# Fitting a nanobody to a Bacillus spore coat protein

The starting design is a nanobody that rests against a spore coat protein from an unclassified Bacillus, using all three CDR loops and part of its framework. Nothing here comes from experiment: every structure and outcome is a computed prediction.

Target sequence: MVNYINKPQSSLYTILEMIREKKEVIPFCLITPNGNLFNTVSVNGRFGTVYSPVFTMKELDRESGCLVLNVLIPVDMEGCPVEIGSDLYSLLFTKDHITMNVDCLCGIIPLPPELINRYLPIPEPKCK

Starting nanobody: EVQLVESGGGLVQAGGSLRLSCVASGITIDDNALAWYRQPPGNERDWVATIGLQRINYADSVKGRFTVSRDNAKNTLYLQMNSLEPEDTATYYCWDQQDGIWGQGTLVTVSS

Predicted starting complex, target first:
Amino acid sequence: MVNYINKPQSSLYTILEMIREKKEVIPFCLITPNGNLFNTVSVNGRFGTVYSPVFTMKELDRESGCLVLNVLIPVDMEGCPVEIGSDLYSLLFTKDHITMNVDCLCGIIPLPPELINRYLPIPEPKCK
Amino acid sequence: EVQLVESGGGLVQAGGSLRLSCVASGITIDDNALAWYRQPPGNERDWVATIGLQRINYADSVKGRFTVSRDNAKNTLYLQMNSLEPEDTATYYCWDQQDGIWGQGTLVTVSS
């Protein structure tokens, strides 16, 4: 059989499977072929419209290459959305998810699992 | 409609124990980040503990004495409070971090 199994799926799928097999949910960013972080939109009543580059894995179907991602919102200590390279304090879980094909991705950046739903000292956000 | 309802507060002697409950309706709490906060009389709300998808964290002042747990079948969050001290006197609130929803609170009074 050569269904050309060496196509670009080998290393990224391996990393995603390793993340799936972890006992702890691993948040991560994804890199697109042009070197940018993949962002998606989250629309919710708490923050309005927010773009986020942070995900956790919900499902991975290796046969189809479908990757279902939960969307997290990176926030500072006041619960305000921030960029990853700024005052990142917590990663807030949303109910949003997005489906994409793994073949659209070039890389993955794992983030510390401790950030997922890290407590907010100021429970009500002051951002506007 | 999302609601959180706390119960189990009351008057207890120092050294005693109480178990608080927070029953959720309008949501399933399986994956939600939920927390306990408390407001001592005349003071601001303070964080007590958070239970999330994979981690439970406690404020230093309650670590080792308080335990958070959840029962997904009953859609309920618990706070087991042991070795209570007078400074634990407060109104205890359940908080849904994702939706920004508070419960109404349950009063705990610890007498010396």

Residues are numbered sequentially along each chain, not by an antibody scheme. The binder's framework aromatics Y37, W47 and W102 meet the target loop from Y119 to E124. In CDR1, N32 hydrogen-bonds to target K95 and A33 lies against target N117. CDR2 residues L53, Q54 and R55 cover target E24, V25, F93 and E114, while CDR3 residues W95, Q97 and Q98 reach target R46, L92, F93 and P123.

## CDR2 and its neighbouring loops

What does Q54→Y do in CDR2? Predicted binding is weaker. Glutamine lies against target E24 and V25 and hydrogen-bonds to the V25 backbone. The candidate cannot be placed reliably, but a rigid ring probably suits this spot less than a slender amide does.

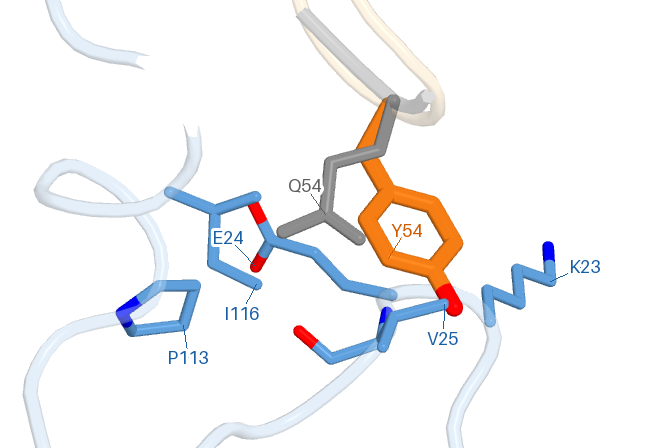
Q54→Y laid onto the earlier pose near target E24 and V25, with the old side chain gray, the new one orange and target residues blue. Only one of the repeated predictions is pictured each time, with dashes for its possible hydrogen bonds; the text goes by what most predictions agree on, which may be fewer bonds.

How does the neighbouring swap L53→I fare? Predicted binding is about the same. Both side chains touch the hydrophobic target residues V25 and F93, which seem indifferent to where the chain branches. Leucine stays.

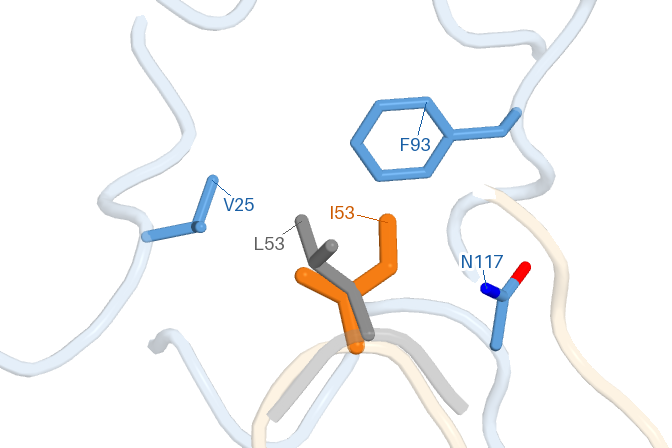
L53→I beside target V25, F93 and N117.

What comes of Q54→Y + Q98→D? The candidate is a poorer predicted binder, with no dependable pose. It changes both the amide bonded to target V25 and the CDR3 side chain resting on target F93. Tyrosine alone is already unfavorable, so the aspartate's part is unknown.

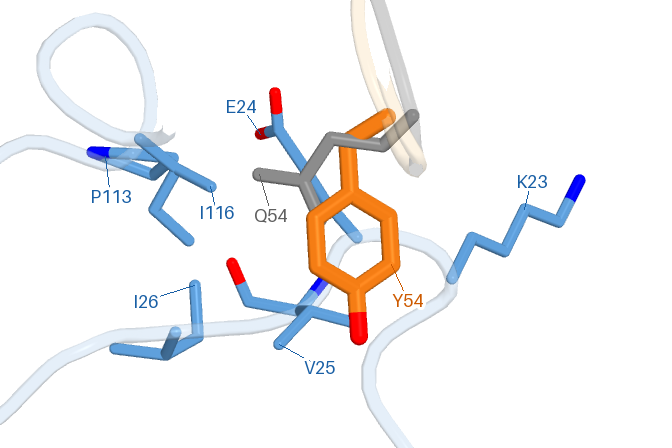
Q54→Y laid onto the earlier pose near target E24, V25 and I116.

Does T28→Y + T50→Q make a difference? The prediction hardly moves, and neither swap is kept. CDR1 position 28 only grazes target K95 with either residue. In CDR2, T50 skims target N117 and Y119, whereas glutamine hydrogen-bonds to the N117 backbone and leans on Y119. These added contacts bring no evident benefit.

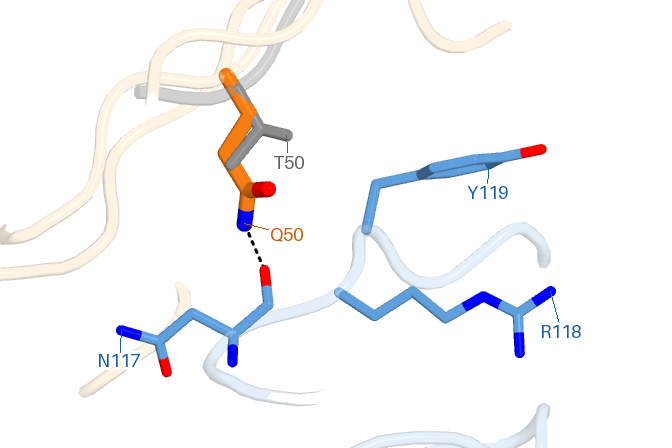
T50→Q beside target N117, R118 and Y119.

How does A33→Y + R55→W compare? It gives a predicted loss and no reliable pose. Tyrosine may crowd target N117, where CDR1's small alanine fits, and tryptophan cannot keep arginine's salt bridge to target E24. Either could be responsible.

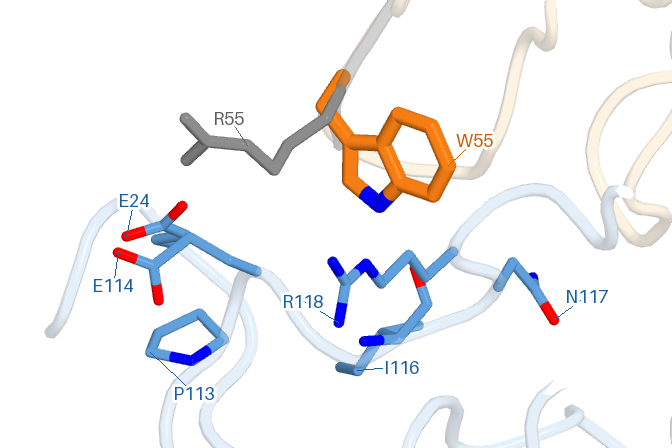
R55→W laid onto the earlier pose near target E24, E114 and N117.

What follows from L53→K + G100→D? Predicted binding is weaker, and the candidate's placement is uncertain. Lysine brings a charge to where leucine touches nonpolar target V25 and F93, a plausible cost. But CDR3's G100, which just brushes target R46, also loses its flexibility, and the two effects cannot be separated.

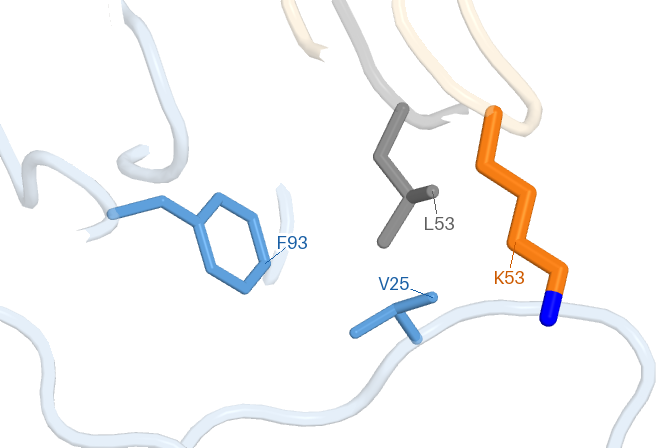
L53→K near target V25 and F93.

## CDR2 and CDR3 around target V25 and F93

What about Q54→G + Q98→E? Predicted binding is essentially unchanged, so the start remains the best design so far. Glycine gives up the contacts with target E24 and V25, while glutamate keeps target F93 and adds T94. Binder L53 trades target V25 for I116, and binder W95 picks up target E124. Losses and gains may cancel.

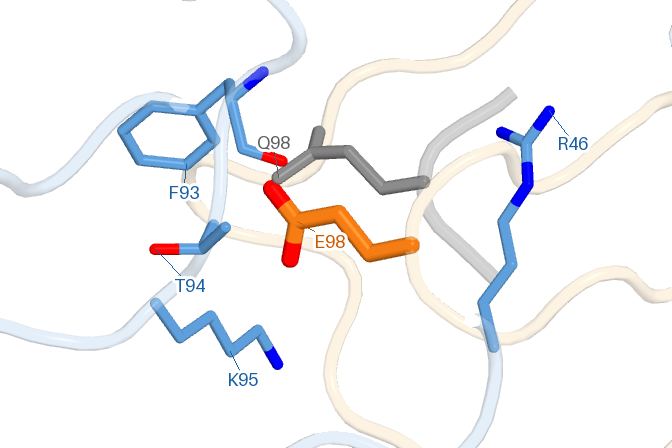
Q98→E near target F93, T94 and K95.

How does Q54→N + Q97→E fare? It brings a large predicted gain and becomes the best design so far. Asparagine keeps glutamine's contacts with target E24 and V25 on a shorter side chain. E97 retains the hydrogen bond from its backbone to target R46 but leaves L92. Elsewhere, the backbone of binder L53 bonds to target N117, binder W95 reaches target P125, and binder W102 loses its hydrogen bond to target E124. The shorter amide may draw CDR2 closer, and an acid may suit the neighbourhood of R46, but neither swap can be credited alone.

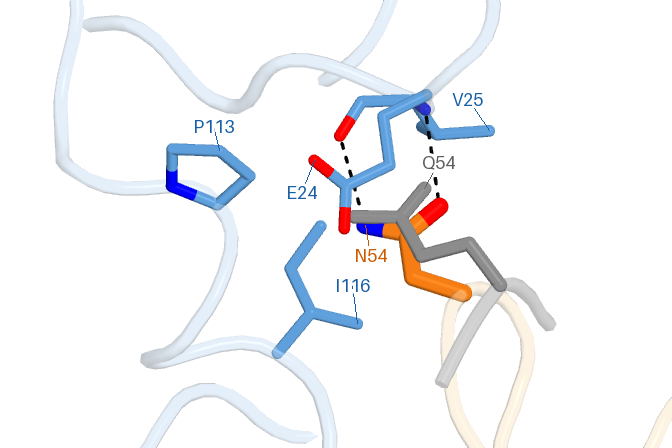
Q54→N beside target E24, V25 and I116.

What does L53→Q + R55→Y do? The candidate is a much poorer predicted binder, without a trustworthy pose. In the best design so far, L53 touches target F93 and I116, and R55 forms salt bridges with target E24 and E114. A polar amide on the hydrophobic patch and the missing positive charge could both matter.

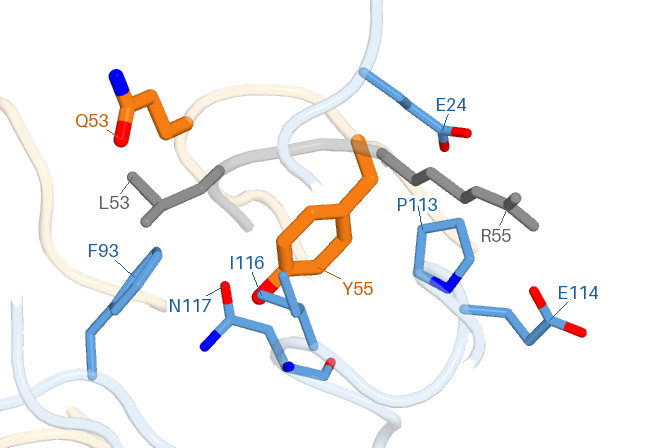
L53→Q + R55→Y laid onto the earlier pose near target E24, F93, E114 and I116.

What comes of L53→A + Q98→E? Predicted binding is stronger, and both swaps are carried forward. Alanine lets go of target I116 but keeps F93 and the hydrogen bond from its own backbone to N117. Glutamate still rests on target F93, exchanging a hydrogen bond to that residue's backbone for a salt bridge with K95. Binder N32 regains its bond to target K95, and binder E97 touches target L92. The new charge pair may help, though the earlier candidate containing Q98→E shows no net gain.

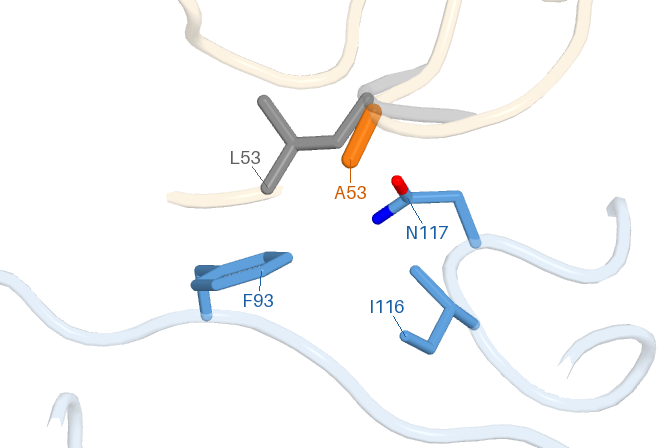
L53→A beside target F93, I116 and N117.

How does T50→A + E97→D compare? The predicted loss is large, and no pose is convincing. T50 only skims target N117 and Y119, while E97 bonds through its backbone to target R46 and lies on L92. Aspartate keeps the charge but may lack the reach, and alanine removes threonine's hydroxyl. Which matters more is unresolved.

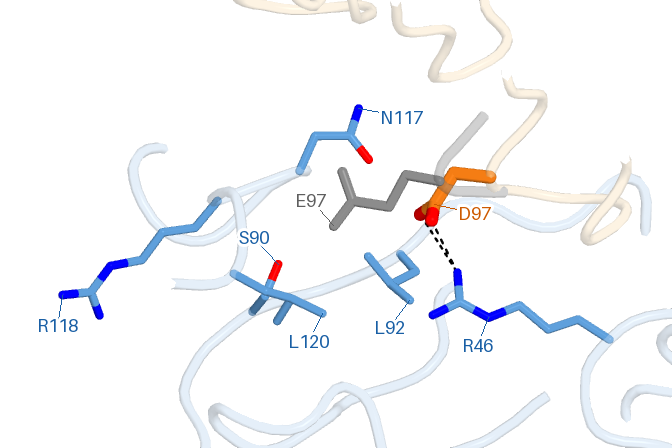
E97→D near target R46, L92 and L120.

What happens with N54→L + G100→D? Predicted binding is far weaker, with no dependable placement. Leucine's side chain cannot hydrogen-bond to the backbone of target V25 as an amide can. G100 lies at the edge of target R46 and P125, where a side chain might disturb CDR3. Both candidates with G100→D lose, but neither tests it alone.

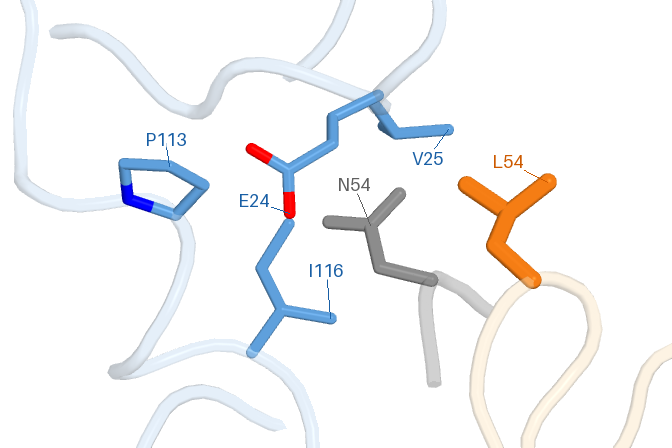
N54→L laid onto the earlier pose near target E24, V25 and I116.

## CDR2 along target N117 to Y119

What is the effect of G52→T? It makes a much poorer predicted binder. Glycine scarcely meets target N117, whereas threonine presses against it. Binder A53 then loses both target F93 and its backbone bond to N117, and binder N54 loses target E24. The added bulk seems to push CDR2 out of position.

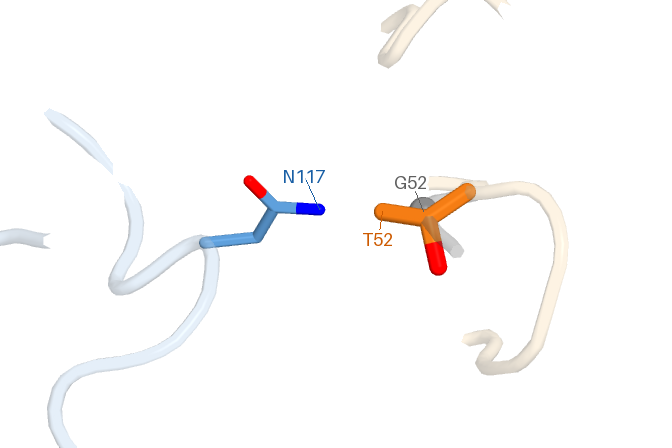
G52→T beside target N117, with the old binder laid onto the new pose.

And what does N57→Q do? The result is a predicted gain, and this becomes the best design so far. Asparagine has no lasting target contact. Glutamine, one methylene longer, hydrogen-bonds to the backbones of target N117 and Y119 and lies against Y119. Binder R55 gains a bond to the backbone of target E114, although its salt bridge to target E24 disappears, as does the one between binder E98 and target K95. The extra reach apparently outweighs those losses.

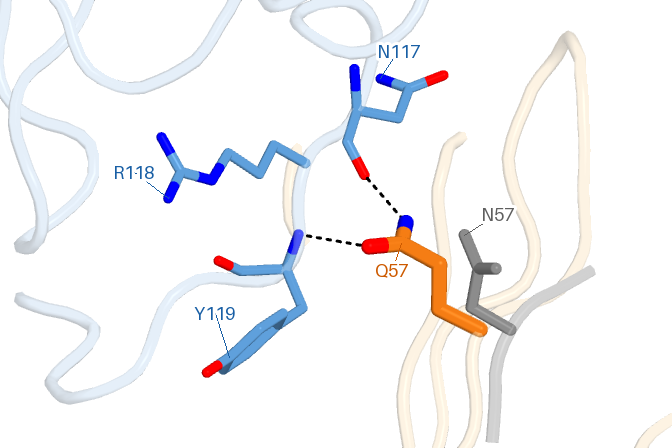
N57→Q beside target N117, R118 and Y119.

How does T50→K + G100→R fare? Predicted binding is much weaker. Both positions go from glancing contact to close engagement: lysine bonds to target N117 and touches Y119, while arginine bonds to the backbone of target R46 and touches P125. Binder R55 also bonds to the backbone of target I116, and binder E97 forms a salt bridge with target R46. However, R100 puts a positive charge beside R46, binder A33 and A53 lose their holds on target N117, and binder N54 loses target E24. Repulsion and displaced loops may cost more than the new contacts return.

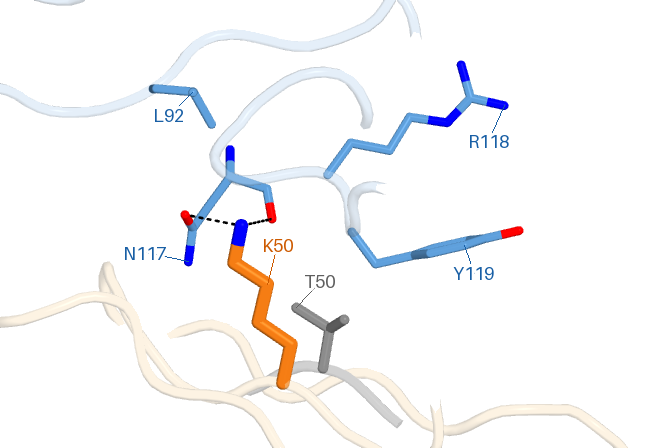
T50→K near target L92, N117 and Y119.

What about G52→P? It causes a large predicted loss. Like glycine, proline only grazes target N117, yet binder A53 loses its bond to N117, and binder Q57 loses its bonds to target N117 and Y119. New salt bridges from binder E97 and E98 to target R46 and K95 do not compensate. As threonine also disrupts this loop, CDR2 probably needs glycine's small size or backbone freedom here.

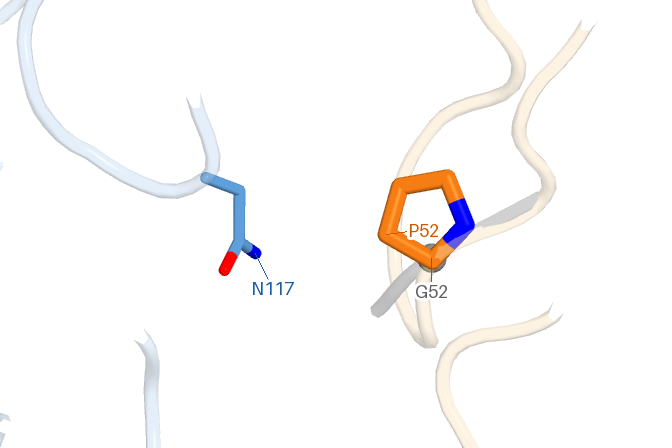
G52→P beside target N117, with the old binder laid onto the new pose.

## The whole interface

The best design overall carries L53→A + Q54→N + N57→Q + Q97→E + Q98→E. It is a far better predicted binder than the start, and its interface is modelled with confidence.

Final nanobody: EVQLVESGGGLVQAGGSLRLSCVASGITIDDNALAWYRQPPGNERDWVATIGANRIQYADSVKGRFTVSRDNAKNTLYLQMNSLEPEDTATYYCWDEEDGIWGQGTLVTVSS

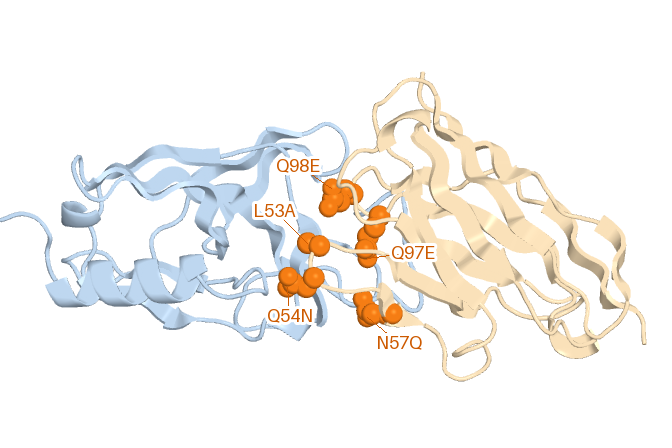
The final complex, with the target pale blue, the binder pale orange and the side chains that differ from the start as orange spheres.

The predictions favor a binder whose CDR2 lies close along target N117 to Y119. That means glycine at 52, a nonpolar residue at 53 against target F93 (alanine suffices), asparagine at 54 for the target V25 backbone, arginine at 55 near target E114, and glutamine at 57 to reach the backbone of target N117 and Y119. In CDR3 they favor glutamates at 97 and 98, beside target R46 and F93, although each arrives with a partner swap. Binder Y37, W47, W95 and W102 cover target Y119 and the nearby prolines, but are never varied.

The predictions disfavor threonine or proline at 52 and tyrosine at 54. Paired swaps also cast doubt on polar residues at 53, aromatics at 55, aspartate at 97 and either charge at 100. Extra salt bridges appear to be worth little when CDR2 loses its hydrogen bonds to the target.